# Shaping a minibinder for a Microbacteriaceae thioredoxin-family protein

The target is a Microbacteriaceae protein of the thiol-disulfide isomerase and thioredoxin family.

Target sequence: MTTLTLIGKPDCHLCEVAEQIVETVVSELPAEVADRVTIDHASIAEDAALYEKWWEKIPVILVDGELHAHWRVSADRLRATLLAADTEGASA

Starting binder: PSPRIMRMMREMAAMMAEFERMLLADPGGPTEESELSPEAKALLQRMRVAHRELMEEIAKANQ

All structures here, and all verdicts on whether a mutation strengthens, weakens or maintains binding, are computed rather than measured.

## The first helix and its surroundings

Problem: What do M16E and L23F in the binder's first helix, plus P27I in its loop, do to the starting design?

Solution: They are predicted to be deleterious, so the start remains the current lead. E16 trades packing against target K9 for a salt bridge, and F23 adds packing against target R72. However, I27 makes no lasting contact, and binder L24 loses its backbone hydrogen bond to R72. The new contacts apparently fail to repay the losses.

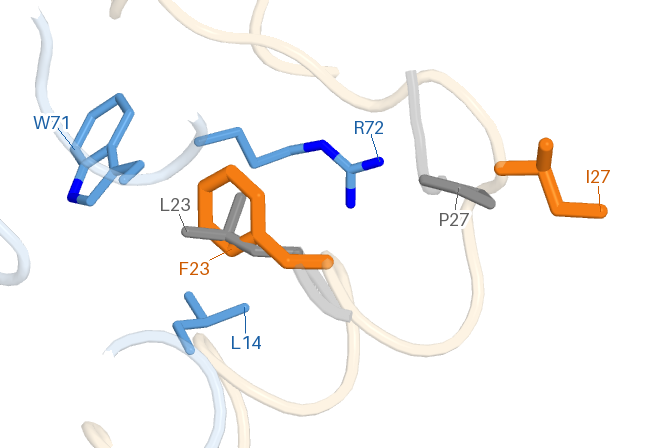
L23F and P27I, with old side chains in gray, new ones in orange, and target L14, W71 and R72 in blue. Throughout, dashed lines are the polar contacts of just the one model drawn; only those that persist from model to model count as bonds in the text.

Problem: How does E20P in the first helix fare alongside L36V in the loop?

Solution: The pair is predicted to be severely damaging. E20 originally hydrogen-bonds to the backbone of target H13 and L14, while L36 rests against target W71. The variant cannot be placed reliably on the target, perhaps because proline distorts the helix.

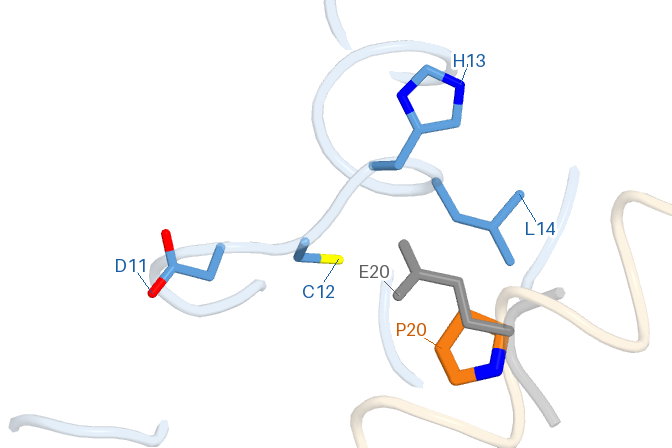
E20P beside target C12, H13 and L14.

Problem: What about E20R, combined with P27E in the loop and R48F in the second helix?

Solution: This variant is predicted to be deleterious. It reverses the charge facing target C12, H13 and L14 and removes the arginine that pairs with target E56. No dependable bound structure emerges, so the new contacts are unknown.

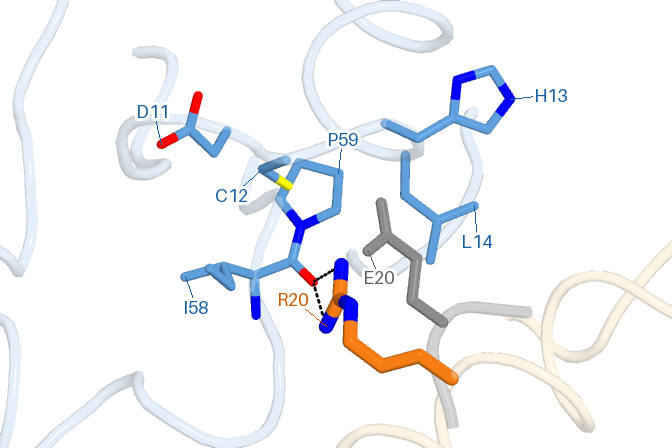
E20R near target C12, H13, L14 and I58.

Problem: What follows from L24H in the first helix, with D26P and E32A in the loop?

Solution: The predicted effect is damaging. L24 nestles against target H13 and L14, and both it and D26 make backbone hydrogen bonds to target R72. H24 and P26 only graze their partners, suggesting a looser hold where helix meets loop. Position 32 stays peripheral.

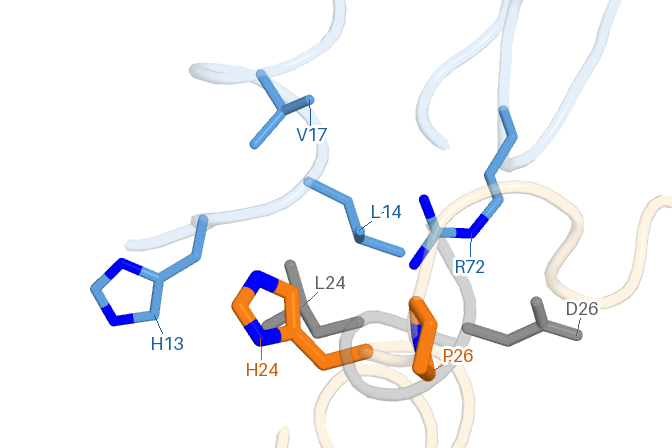
L24H and D26P with target H13, L14, V17 and R72.

Problem: How do M12G and F19M in the first helix combine with M47V in the second?

Solution: Together they are predicted to be deleterious. V47 still reaches target W55, but position 12 lets go of it, position 19 leaves target W71, and binder M16 slips off target K9. Lost hydrophobic packing is a plausible cause, and glycine may also weaken the helix.

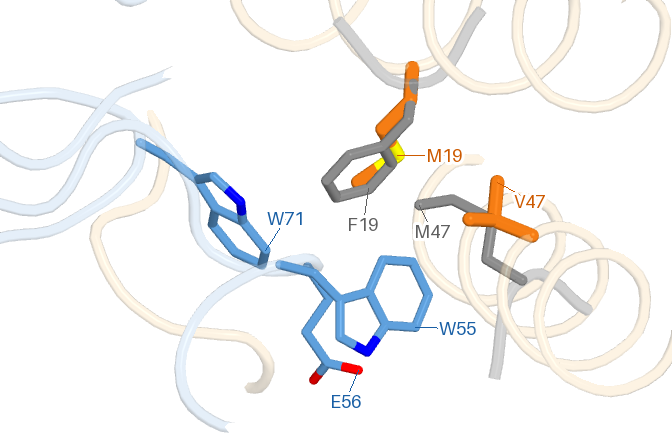
M47V and F19M with target W55, E56 and W71.

## The loop along target H70

Problem: Do A25N at the end of the first helix and E32S in the loop matter?

Solution: They are predicted to be neutral and are not kept. Position 25 gives up a faint contact with target R72, while serine skims target H70 and W71 as glutamate does. Little seems to depend on either contact.

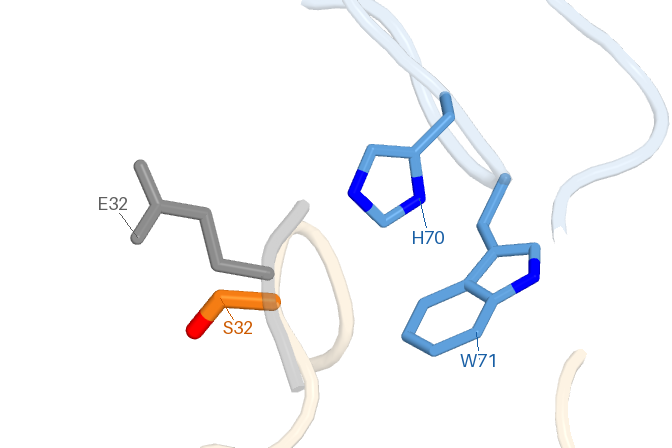
E32S beside target H70 and W71.

Problem: What happens with P3A early in the first helix and T31Q in the loop?

Solution: The pair is predicted to be tolerated, without displacing the current lead. Position 3 does not engage the target either way. Position 31 keeps its backbone hydrogen bond to target H70, which probably depends little on the side chain.

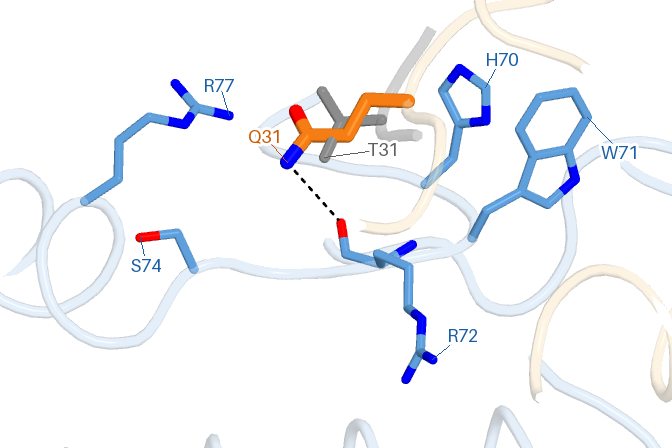
T31Q with target H70, W71 and R72.

## The helices around target W55 and W71

Problem: Where do R48I and H51W in the second helix, with D26Q in the loop, take the design?

Solution: They are predicted to be damaging. Q26 preserves the backbone bond to target R72, and W51 lies against target Y51 and W55 as histidine does. I48 still meets W55 but cannot form the salt bridge with target E56, which may be the main cost.

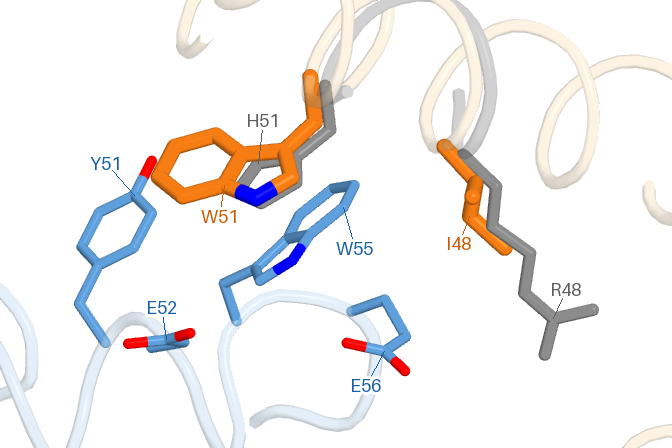
H51W and R48I facing target Y51, W55 and E56.

Problem: What is the effect of F19H in the first helix with E32N in the loop?

Solution: The prediction is neutral, and the current lead stands. Histidine takes over phenylalanine's contact with target W71, suggesting that another flat ring can serve here. N32 remains at the fringe of the interface.

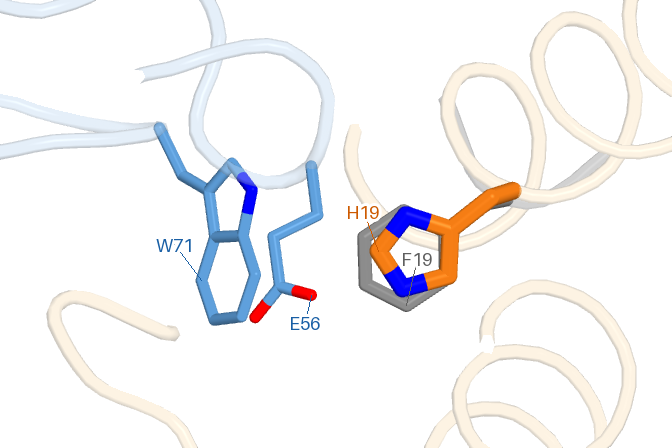
F19H near target E56 and W71.

Problem: How does the binder respond to L24Y in the first helix and R48A in the second?

Solution: This pairing is predicted to be deleterious. Tyrosine keeps leucine's contacts and extends to target V17, while binder M16 gains target W55. Alanine, though, hardly reaches W55 and gives up the salt bridge to target E56, a loss that seems to outweigh the extra packing.

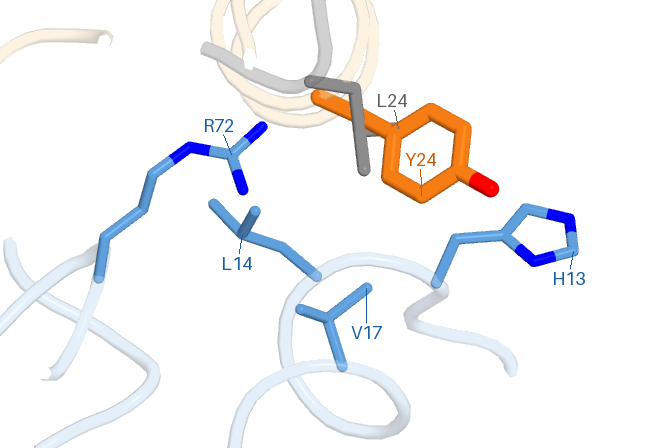
L24Y with target H13, L14, V17 and R72.

Problem: What if F19K and L24H in the first helix accompany T31F in the loop?

Solution: The trio is predicted to be damaging. K19 leaves target W71 to hydrogen-bond with the backbone of target E56. H24 bonds to target H13 but loses L14, and F31 adds packing against target R72 and V73. The new polar contacts may be poor substitutes for covering hydrophobic surface.

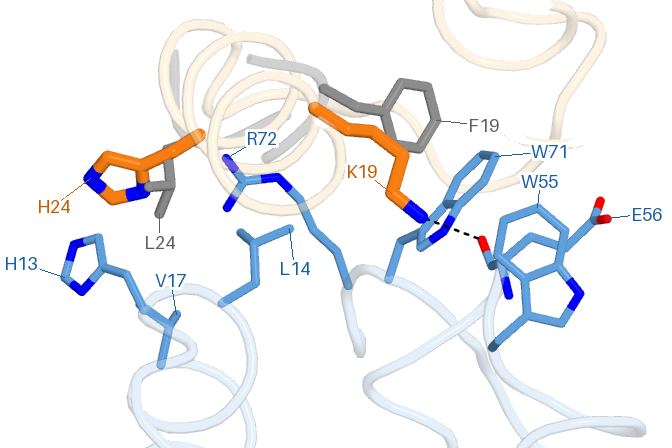
L24H and F19K among target H13, L14, E56 and W71.

Problem: What comes of A25I in the first helix and H51N in the second?

Solution: This variant is predicted to be beneficial and becomes the current lead. Binder N51 stays against target Y51 and W55 and adds a hydrogen bond to Y51. Since I25 has no persistent contact, that bond is the likelier explanation, although neither mutation is tested alone. The gain comes despite binder L24 and D26 losing their backbone bonds to target R72.

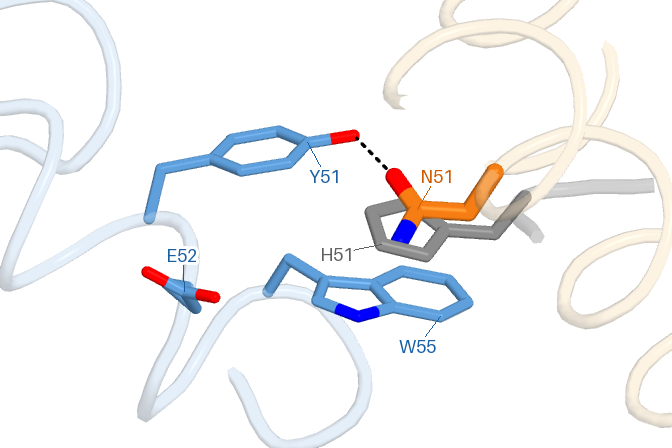
H51N beside target Y51, E52 and W55.

Problem: With I25 and N51 in place, how do F19G in the first helix and E32K in the loop perform?

Solution: They are predicted to be deleterious. K32 merely brushes target H70 and W71, like glutamate before it. Glycine has no side chain to lay against W71, which probably matters more than binder D26 regaining its backbone bond to target R72.

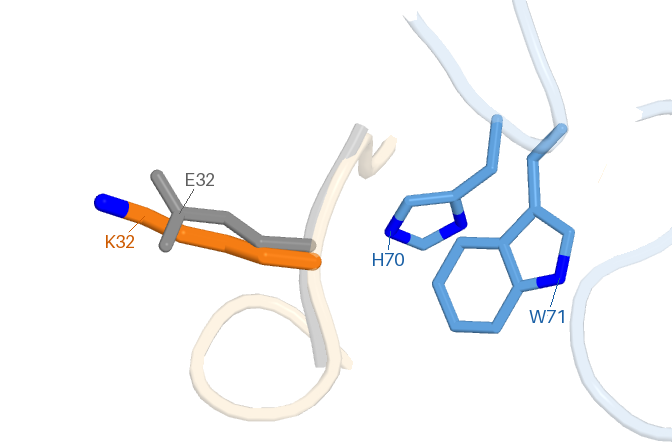
E32K next to target H70 and W71.

Problem: What do P27D in the loop and N51I in the second helix bring?

Solution: The result is predicted to be strongly deleterious. Isoleucine still contacts target Y51 and W55, but its side chain cannot hydrogen-bond to Y51. D27 also loses the backbone bond that P27 makes to target R72 in the current lead. Either loss could contribute.

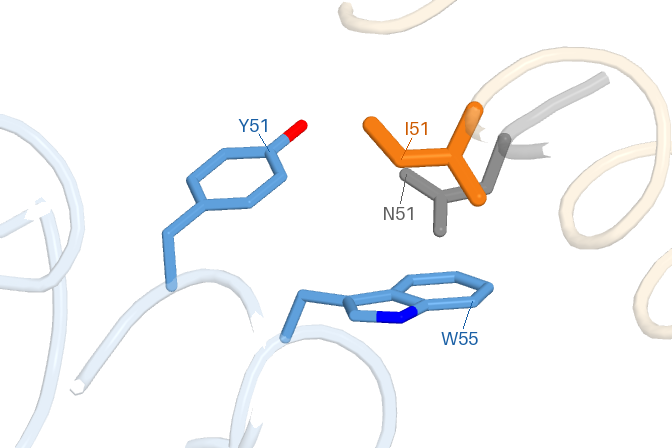
N51I with target Y51 and W55.

## The binder opposite target L14, I58 and R72

Problem: How do M12L and E20A in the first helix work with G29K in the loop?

Solution: They are predicted to be highly advantageous, and all three enter the current lead. A20 retains only the contact with target L14, giving up glutamate's hydrogen bond to the backbone of target H13. L12 loosens against target W55, and K29 settles against target R72 despite their shared charge. These contacts do not readily explain the gain. Alanine may help by favoring the helix and avoiding the cost of burying a charge, but its effect is not isolated.

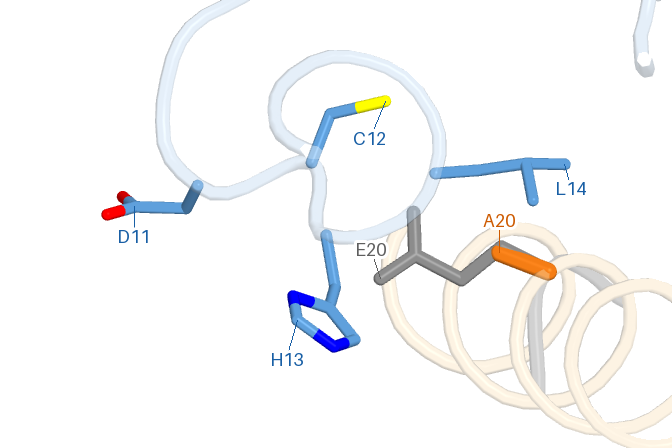
E20A beside target C12, H13 and L14.

Problem: From there, what about A20Y in the first helix with E33G in the loop?

Solution: The pair is predicted to be severely damaging. Tyrosine reaches target I58 and hydrogen-bonds to the target backbone at E56 and I58, while position 33 loses a marginal contact with target W71. Binder M16 and K29 come away from target K9 and R72, respectively, hinting that the large ring shifts the binder's seating.

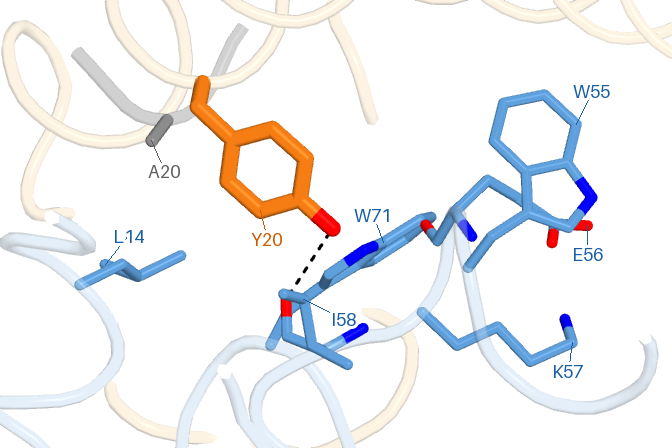
A20Y among target L14, E56 and I58.

Problem: How does the design take M16F in the first helix, K29E in the loop and R48N in the second helix?

Solution: The predicted effect is strongly deleterious. Position 16 moves from target K9 to I58, and position 29 leaves target R72 for a salt bridge with R77. N48 keeps target W55 but offers target E56 only a hydrogen bond in place of a salt bridge, and binder L44 loses E56. That weakened hold may be part of the cause.

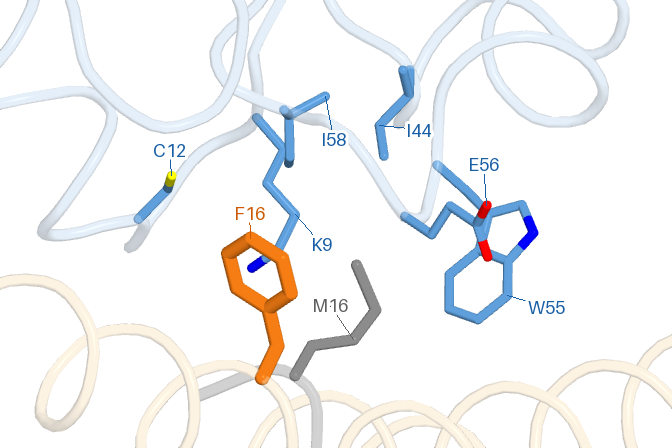
M16F with target K9, W55 and I58.

## The whole interface

The best design carries M12L, E20A, A25I, G29K and H51N, a set predicted to be highly beneficial relative to the start.

Final binder: PSPRIMRMMRELAAMMAEFARMLLIDPGKPTEESELSPEAKALLQRMRVANRELMEEIAKANQ

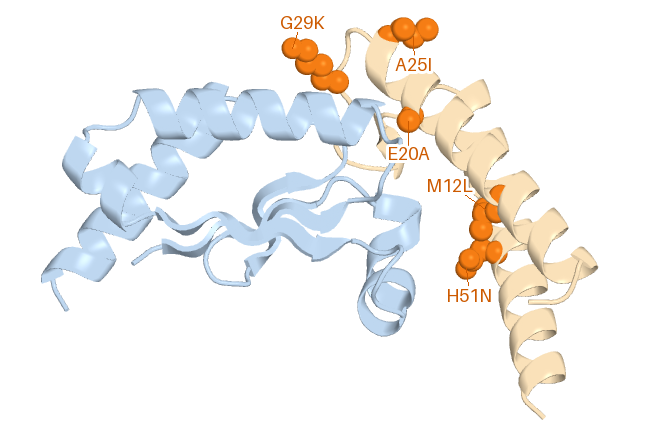
The final complex, with the target in pale blue, the binder in pale orange and side chains that differ from the start as orange spheres.

Every variant changes several positions, so the preferences at each are inferences. On the binder's first helix, the predictions favor a mostly hydrophobic face: methionine at 16 against target K9, a ring such as phenylalanine or histidine at 19 against target W71, and a small alanine at 20 against target L14. Leucines at 23 and 24 cover target H13, L14, V17 and W71 between them.

On the second helix, they favor polar partners set within good packing. Binder M47 and R48 lie against target W55, with R48 forming a salt bridge to target E56, and asparagine at 51 hydrogen-bonds to target Y51. In the binder's loop, T31 makes a backbone bond to target H70, K29 leans on target R72 and L36 meets target W71. Binder positions 25, 31 and 32 appear to allow some variety.

The predictions disfavor variants that put proline, arginine or tyrosine at binder position 20, remove the ring at 19, replace M16, L24 or R48, or place a bulky hydrophobic residue at 51. An added salt bridge or hydrogen bond is generally not favored when it comes at the expense of existing hydrophobic packing.